Q: The target is (R)-mandelonitrile lyase from Pseudomonadota, with this sequence: MKIIKNAVSPSRIGAALVTFEPGARTAWHAHGAGQLLYVTEGKGWIQKAGEPKQLIEAGDTVWIAANEKHWHGASQDRAMSHVAVAEASETAPAAIWMEKVTDDEYQA

The starting binder is an antibody Fv: VH: EVQLVESGGGLVQPGGSLRLSCAASGFFFRNYDIHWVRQAPGKGLEWVARIRIIDGVTRYADSVKGRFTISADTSKNTAYLQMNSLRAEDTAVYYCSRVDFFGPPILDVWGQGTLVTVSS VL: DIQMTQSPSSLSASVGDRVTITCRASQDIGYYLAWYQQKPGKAPKLLIYSVDDLESGVPSRFSGSRSGTDFTLTISSLQPEDFATYYCQQSYTDLWTFGQGTKVEIK

Folding the sequences together gives this model.
């Protein structure tokens, strides 16, 4: 992961380039003000709670709504990189990390 | 395979210095925080320090603040604990462990530990 | 600093017994609590995180629960391999603290 921009007043924008190894993924989590993902390389998965897993690949843009529980990561056989952009909040944590994504959930 | 290997422990006199290393392999080092946890002989676990690899931000337990410095070299996938002004109560096995930046704040993989003895 | 107080300090039990270990936080820590197992001469191993989520590969006889600032680790049917010392740990603040440990001995 490389930080592209820290949120520093007056700007609230934080941005990072994130890379996942094959099979690697986040835990389930949410962002208080939502999150934009732009996939720069490879392919991977995103899943919002209550929805099926969706393939994402280089060139794809994903918007995740405020407080929407989700996870994302690389596919089993290929690494994946994406830019993540989120709005910082002084009243809430940047992310609320929840349970790990099980192998069964990942492979479903 | 995911591995952490500590090294650099040994015998040192009070007031002396020692540098521990934590060599990481099998994972994207930059996606993790590295923590040091110590255990005095016959005693419990004590959290010592952590470094967030992505930006180098550090935190220290009060018992070591000002004497210990945690650092990392991403080109070598290695974290370090520089220990200065050592005291007898710093005698312990020192473990390094990792925390997934993209997951719950827990110590999921541990090294085998390295013994530091501070004695006259 | 947040103090984590475990009880008992040690216990003896027979194979098959239900064992409970408690941990009390000195303030509210939400769900930022983990349990670790340490066998003699070995590094600690994560068992449970976020109060009640089992780490991969941990047997289902282990479980965790919370009531306010009181946290409990339960082993529903103690096995010979469960002889170890158990530690709770809070990660609510950026200054992490462990309980003093509970040694479990098999009769």
């Amino acid at each position: 992961m490389k930080i592209i921009k820290n949120a520093v007043s007056p700007s609230r924008i934080g941005a990072a380039l994130v890379t996942f190894e094959p099979g690697a993924r986040t835990a389930w989590h949410a962002h208080g003000a939502g999150q934009l993902l732009y996939v720069t390389e490879g392919k991977g998965w995103i899943q919002k709670a209550g929805e099926p897993k969706q393939l994402i690949e280089a060139g794809d843009t994903v918007w995740i709504a405020a407080n929407e529980k989700h996870w994302h990561g690389a596919s089993q056989d290929r690494a994946m990189s994406h830019v993540a952009v989120a709005e910082a909040s002084e009243t809430a944590p940047a992310a609320i990390w929840m349970e790990k994504v099980t192998d069964d959930e990942y492979q479903a | 395979e995911v591995q952490l290997v500590e090294s650099g422990g040994g015998l040192v006199q009070p007031g002396g210095s020692l540098r521990l290393s934590c060599a990481a392999s099998g994972f994207f080092f930059r996606n993790y925080d590295i923590h040091w946890v110590r255990q005095a002989p016959g005693k419990g676990l004590e959290w010592v320090a952590r470094i967030r690899i992505i930006d180098g931000v550090t935190r220290y337990a009060d018992s070591v603040k000002g004497r210990f410095t945690i650092s990392a070299d991403t080109s070598k996938n290695t974290a370090y604990l520089q220990m200065n002004s050592l005291r007898a109560e710093d005698t312990a096995v020192y473990y390094c462990s990792r925390v997934d930046f993209f997951g719950p704040p827990i110590l999921d993989v541990w090294g085998q530990g390295t013994l530091v003895t501070v004695s006259s | 600093d947040i103090q984590m107080t475990q009880s008992p300090s040690s216990l003896s039990a027979s194979v098959g017994d239900r064992v409970t270990i408690t941990c009390r936080a000195s303030q509210d820590i939400g769900y930022y609590l983990a349990w670790y197992q340490q066998k003699p001469g070995k590094a600690p191993k994560l068992l449970i995180y976020s109060v009640d989520d089992l780490e991969s590969g941990v047997p289902s006889r282990f479980s965790g629960s919370r009531s306010g600032t009181d946290f409990t680790l339960t082993i529903s049917s103690l096995q010979p391999e469960d002889f170890a010392t158990y530690y709770c740990q809070q990660s609510y603040t950026d200054l992490w603290t462990f309980g003093q440990g509970t040694k479990v001995e098999i009769k």

Where does it sit on the target?

A: The site spans strand residues K2, I3, V18 to F20 and W97 to E99, with loop residues M1, E21, R25 to A27 and K100. Numbering runs sequentially along each chain, not by an antibody scheme. All structures and effects on binding here are computed, not measured in a laboratory.

Q: The starting design is the first template. Its heavy-chain G103 grazes target A27 and W97, heavy-chain I106 grazes target K100, and light-chain G30 makes no lasting contact. What do heavy-chain G103E and I106D do with light-chain G30S?

A: Together they are computed to be highly unfavorable. No reliable pose emerges. Glutamate may not fit where glycine lies against the target, but no mutation can be singled out.

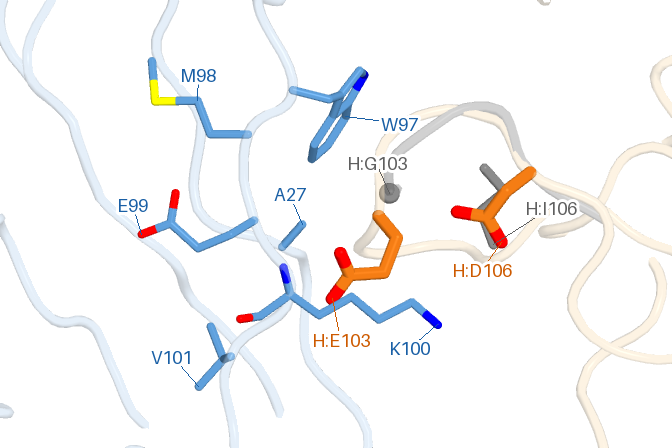
Heavy-chain G103E and I106D are laid onto the template's pose near target A27, W97 and K100, with old side chains gray, new ones orange and target residues blue. Dashes in these pictures mark polar contacts in a single prediction; the discussion ignores those that don't recur across predictions.

Q: Heavy-chain F102 nestles among target M1, V18, F20, T26 and W97, its backbone hydrogen-bonded to that of A27. Heavy-chain F28 rests on target T19 and E21. How about heavy-chain F28L and F102L, plus I106V beside target K100?

A: This mutant is predicted to weaken binding greatly, and its placement is uncertain. Losing the well-surrounded ring at 102 is a plausible cause, though the other mutations may contribute.

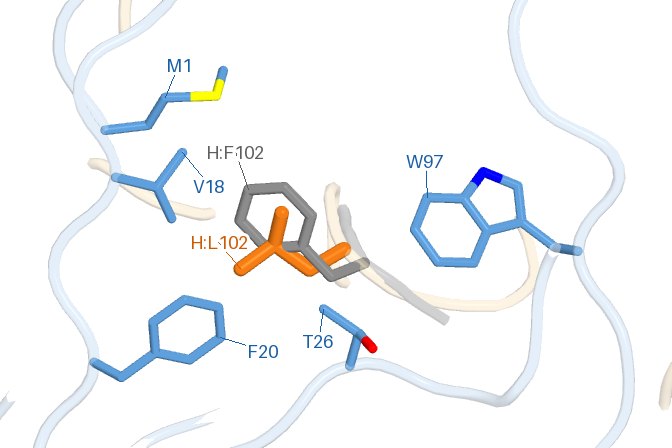
Heavy-chain F102L is shown with target M1, V18, F20, T26 and W97.

Q: Heavy-chain D108 only brushes target K100. What happens with D108P?

A: The calculation strongly disfavors it and finds no dependable pose. Proline restricts the backbone and removes its amide hydrogen, so it may distort CDR-H3.

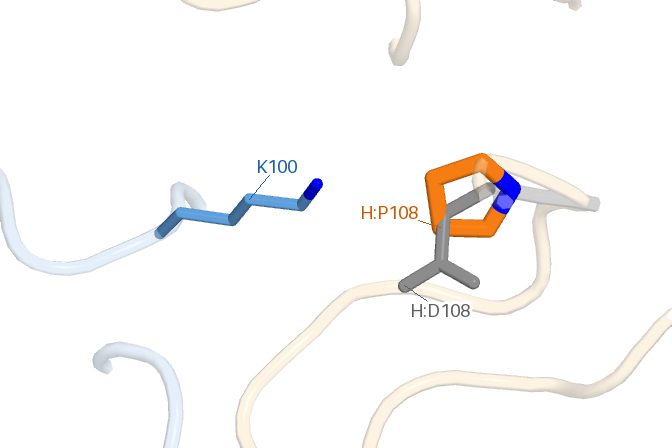
Heavy-chain D108P is overlaid on the template's pose beside target K100.

Q: Heavy-chain F101 lies against target M1. How does F101H fare?

A: It is expected to enhance affinity, and this mutant becomes the template. Histidine keeps the M1 contact. A smaller, more polar ring may suit the spot, but the contacts do not explain the gain.

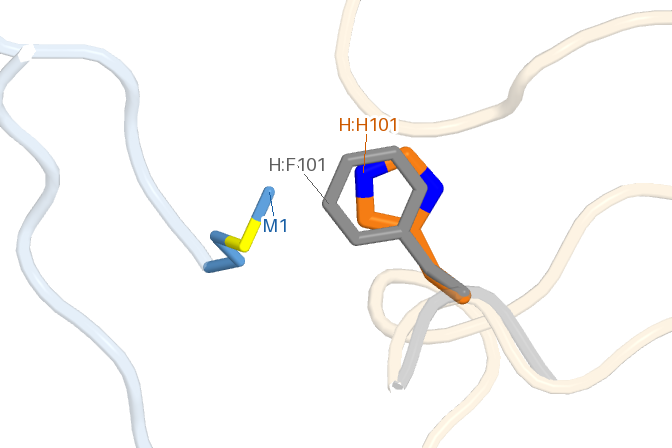
Heavy-chain F101H appears beside target M1.

Q: In this template, heavy-chain F28 touches target T19 and E21, and its backbone hydrogen-bonds to E21. What about F28K?

A: That is predicted to weaken binding. Lysine lies along E21 and forms a salt bridge with it, while heavy-chain D108 gains one with target K100. However, the T19 contact and the hydrogen bond disappear. The charge pairs apparently cannot make up for the lost packing.

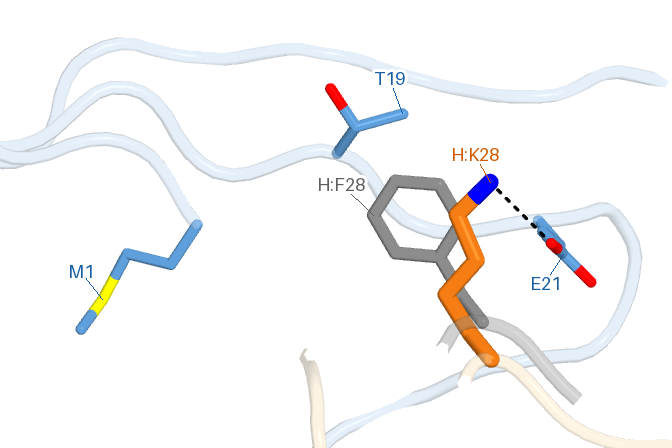
Heavy-chain F28K is shown with target M1, T19 and E21.

Q: And heavy-chain F28M, replacing the same ring over target T19 and E21?

A: It is computed to be about neutral, so the template stays. Methionine touches both residues without the hydrogen bond, heavy-chain D108 again pairs with target K100, and light-chain Y49 reaches target E99. Set beside lysine, this suggests that nonpolar contact with T19 matters more than that bond.

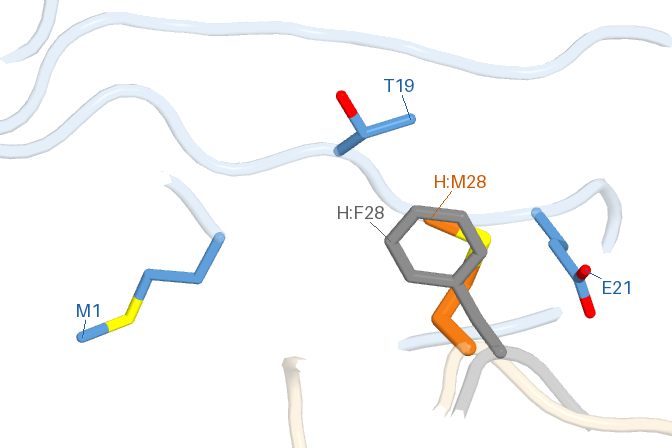
Heavy-chain F28M is drawn near target M1, T19 and E21.

Q: Light-chain Y49, in the framework, leans on target K100 and hydrogen-bonds to its backbone. What does Y49L do?

A: It is expected to reduce affinity sharply, with no trustworthy pose. Leucine has neither the ring nor the hydroxyl, so the hold on K100 probably suffers.

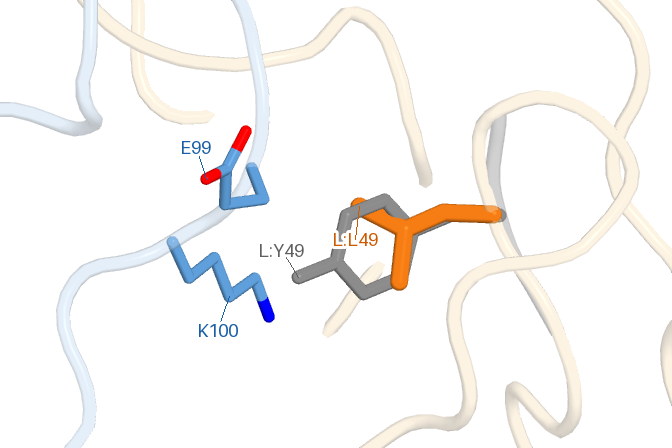
Light-chain Y49L is laid onto the template's pose near target E99 and K100.

Q: Heavy-chain I54, in CDR-H2, contacts target M1 and I3. What comes of I54V?

A: The calculation favors it, and it is carried forward. Valine keeps both contacts, and light-chain Y49 gains packing against target E99. The shorter branched side chain may let the Fv settle more comfortably.

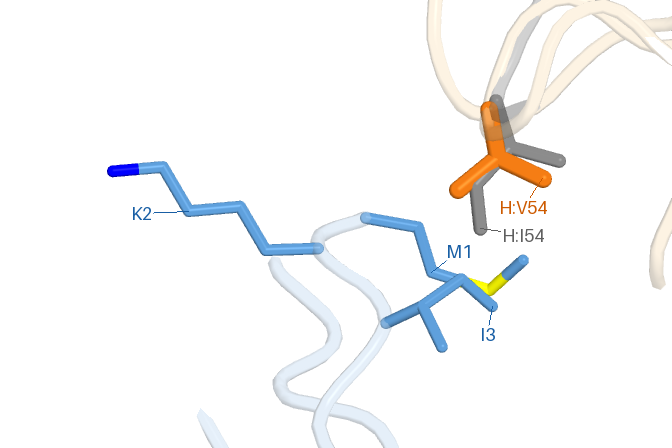
Heavy-chain I54V appears with target M1, K2 and I3.

Q: Heavy-chain F28 still covers target T19 and E21, while heavy-chain D55 and I106 skim target I3 and K100, respectively. What if F28M, D55P and I106D come together?

A: The combination is predicted to strengthen binding and becomes the template. Methionine keeps the packing, proline has no persistent target contact, and aspartate forms a salt bridge with K100. That bridge is an appealing explanation, since F28M alone is about neutral on an earlier template, but proline could also help by stiffening CDR-H2.

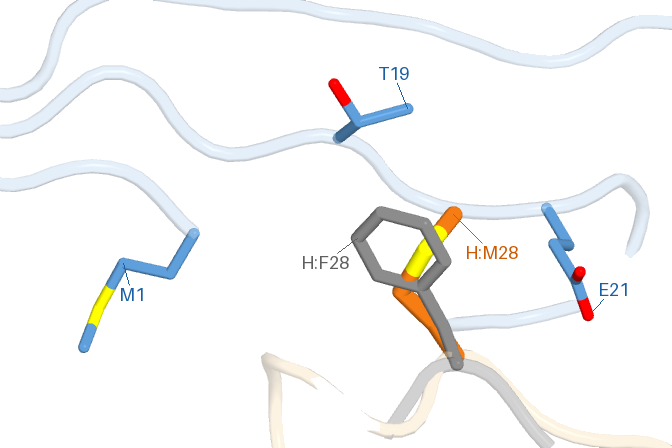
Heavy-chain F28M is shown beside target M1, T19 and E21.

Q: Heavy-chain V54 sits against target M1 and I3. How does V54L compare?

A: It is computed to be unfavorable. Leucine keeps M1 but loses I3, and heavy-chain R30 loses a hydrogen bond to the target's M1 backbone. Valine and isoleucine both branch next to the backbone, a shape that seems to fit here.

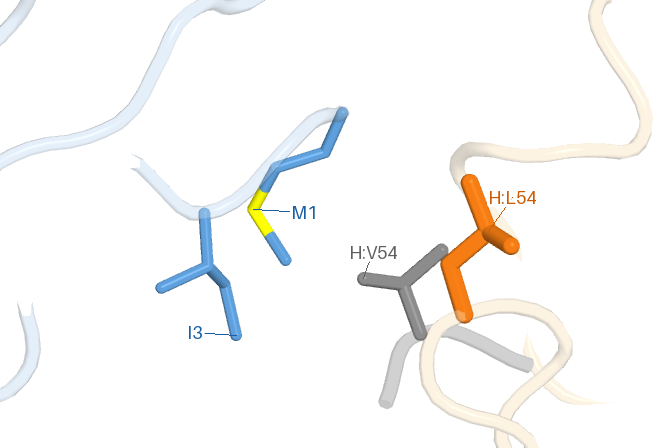
Heavy-chain V54L is drawn with target M1 and I3.

Q: Heavy-chain R30 makes that bond to target M1, heavy-chain F102 fills the pocket around target F20, and heavy-chain D108 brushes target K100. What about R30K, F102E and D108E?

A: This mutant is strongly disfavored by the calculation. Heavy-chain E102 retains target F20, T26 and the A27 backbone bond but loses M1, V18 and W97. Heavy-chain K30 scarcely reaches target M1, and V54 comes away from it. Heavy-chain E108 gains a salt bridge with target K100, and heavy-chain P104 meets target W97. Those gains probably cannot offset a charge in a mostly nonpolar pocket and a looser hold on M1.

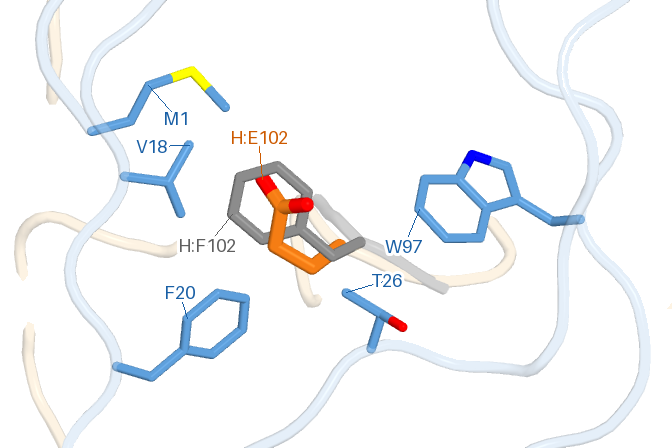
Heavy-chain F102E appears among target M1, V18, F20, T26 and W97.

Q: Heavy-chain P104 presses against target K100. What is the effect of P104A?

A: Binding is predicted to weaken greatly, and the complex cannot be placed with confidence. Proline likely shapes CDR-H3 as well as offering a surface for the lysine.

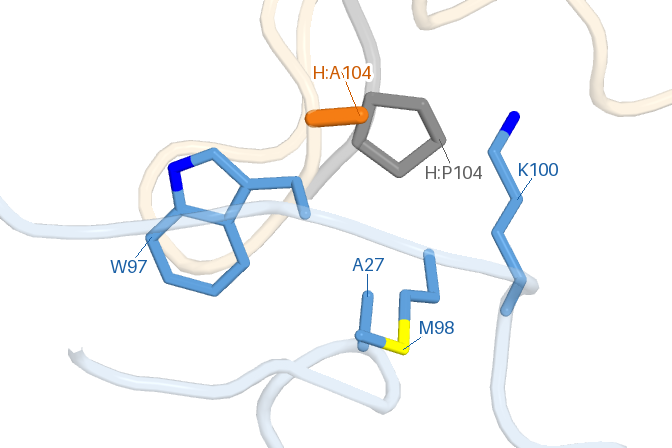
Heavy-chain P104A is shown with target A27, W97, M98 and K100.

Q: Heavy-chain G103 skims target A27 and W97, light-chain D53 grazes target E99, and light-chain E55 forms a salt bridge with target K100. How do G103K, D53Q and E55D fare together?

A: They are expected to reduce affinity severely, leaving no reliable pose. Lysine may crowd the loop, or the shorter aspartate may fall short of K100; their effects cannot be separated.

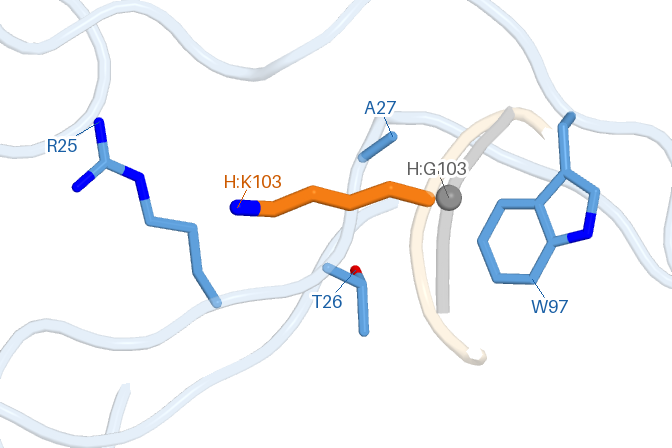
Heavy-chain G103K is drawn near target R25, T26, A27 and W97.

Q: What about heavy-chain R30Y alone, replacing the arginine bonded to the target's M1 backbone?

A: It is computed to be very unfavorable. Tyrosine rests against M1 but makes no hydrogen bond. Lysine also lacks that bond, so arginine's reach and hydrogen-bonding geometry seem important.

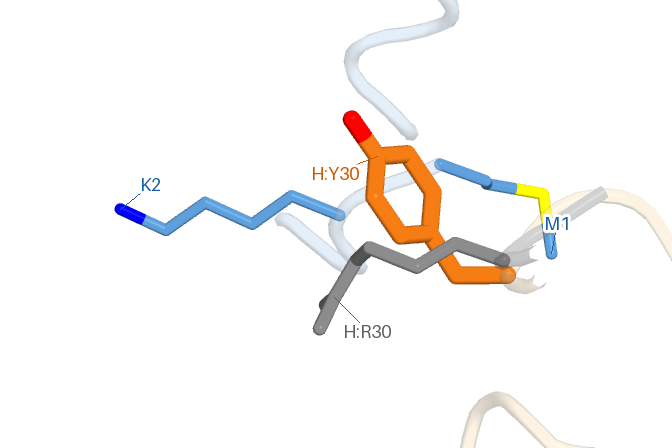
Heavy-chain R30Y appears beside target M1 and K2.

Q: Heavy-chain F27 has only a glancing contact with target E21. What does F27R do?

A: The calculation disfavors it, although arginine now lies against E21. The contacts do not explain this; perhaps phenylalanine supports the fold of CDR-H1.

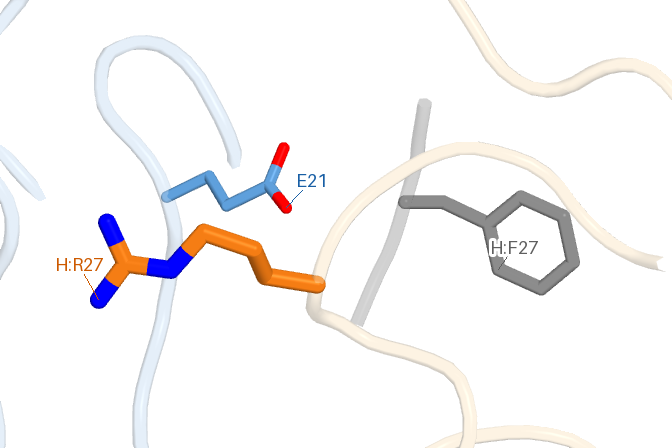
Heavy-chain F27R is shown near target E21, with the template laid onto the mutant's pose.

Q: Heavy-chain M28 covers target T19 and E21, heavy-chain F29 has no consistent target contact, and heavy-chain G103 borders target A27 and W97. What follows from M28F, F29L and G103E?

A: The set is predicted to weaken binding markedly, and no convincing pose results. Phenylalanine is tolerated at 28 in earlier templates, so suspicion falls on crowding at 103 or altered loop support at 29.

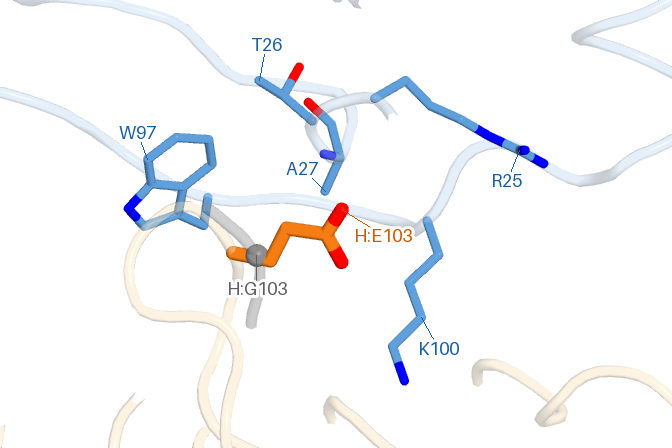
Heavy-chain G103E is overlaid on the template's pose near target T26, A27, W97 and K100.

Q: With heavy-chain F102 in its pocket, heavy-chain G103 beside target A27 and W97, and light-chain D53 grazing target E99, what do F102L, G103S and D53N do?

A: They are computed to be highly unfavorable. Leucine keeps target F20, T26, W97 and the A27 backbone bond but misses M1 and V18. Serine brushes target A27, W97 and K100, and asparagine still grazes E99. Heavy-chain V54 and H101 lose target M1, and heavy-chain P104 loses target K100. An underfilled pocket, a displaced loop or both could explain this widespread loosening.

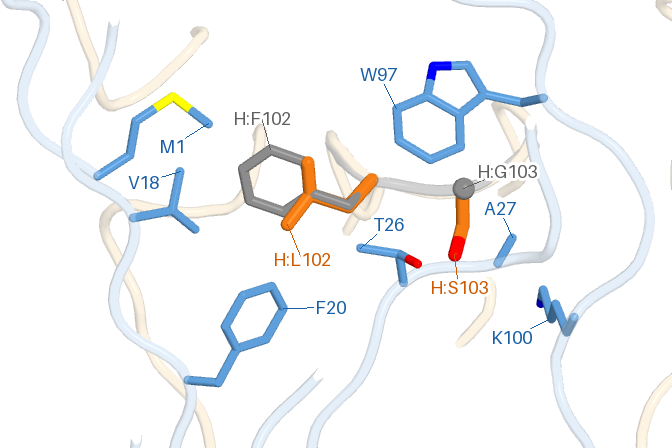
Heavy-chain F102L and G103S appear with target M1, V18, F20, T26, A27, W97 and K100.

Q: Which design comes out best overall?

A: The template carrying heavy-chain F28M, I54V, D55P, F101H and I106D, with the light chain unchanged. Its modelled interface is confident, and the mutations together are predicted to strengthen binding greatly over the start.

Its sequence is: VH: EVQLVESGGGLVQPGGSLRLSCAASGFMFRNYDIHWVRQAPGKGLEWVARIRIVPGVTRYADSVKGRFTISADTSKNTAYLQMNSLRAEDTAVYYCSRVDHFGPPDLDVWGQGTLVTVSS VL: DIQMTQSPSSLSASVGDRVTITCRASQDIGYYLAWYQQKPGKAPKLLIYSVDDLESGVPSRFSGSRSGTDFTLTISSLQPEDFATYYCQQSYTDLWTFGQGTKVEIK

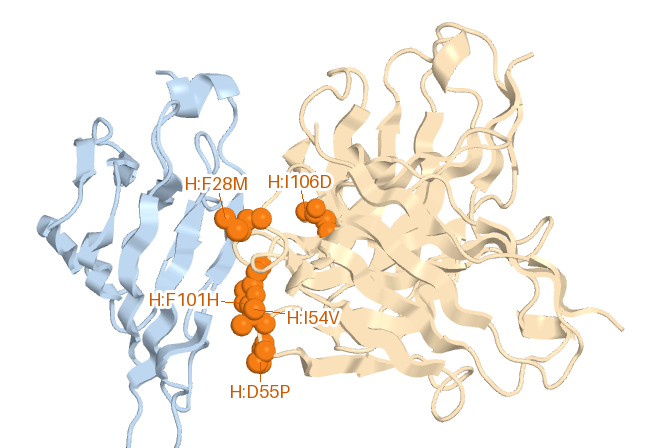
The whole complex shows the target in pale blue and the binder in pale orange, with side chains that differ from the start as orange spheres.

Q: What does this target want from a binder?

A: The predictions favor phenylalanine at heavy-chain 102, filling the pocket of target M1, V18, F20, T26 and W97 and pairing with the A27 backbone. They favor keeping the adjoining heavy-chain G103 and P104, though the evidence for 102 and 103 comes only from combined mutations.

Around target M1 and I3, they favor a small branched valine at heavy-chain 54, histidine at heavy-chain 101, and arginine at heavy-chain 30 to bond with the target backbone. Heavy-chain N31 also bonds to that backbone but is never varied. Over target T19 and E21, heavy-chain 28 suits methionine or phenylalanine. Target K100 is best surrounded by packing from light-chain Y49 and heavy-chain P104, with acidic partners at light-chain 55 and heavy-chain 106.

The predictions argue against shrinking or charging the pocket residue, adding bulk at the neighboring glycine, putting proline at heavy-chain 108 or arginine at heavy-chain 27, and trading established packing for a new salt bridge.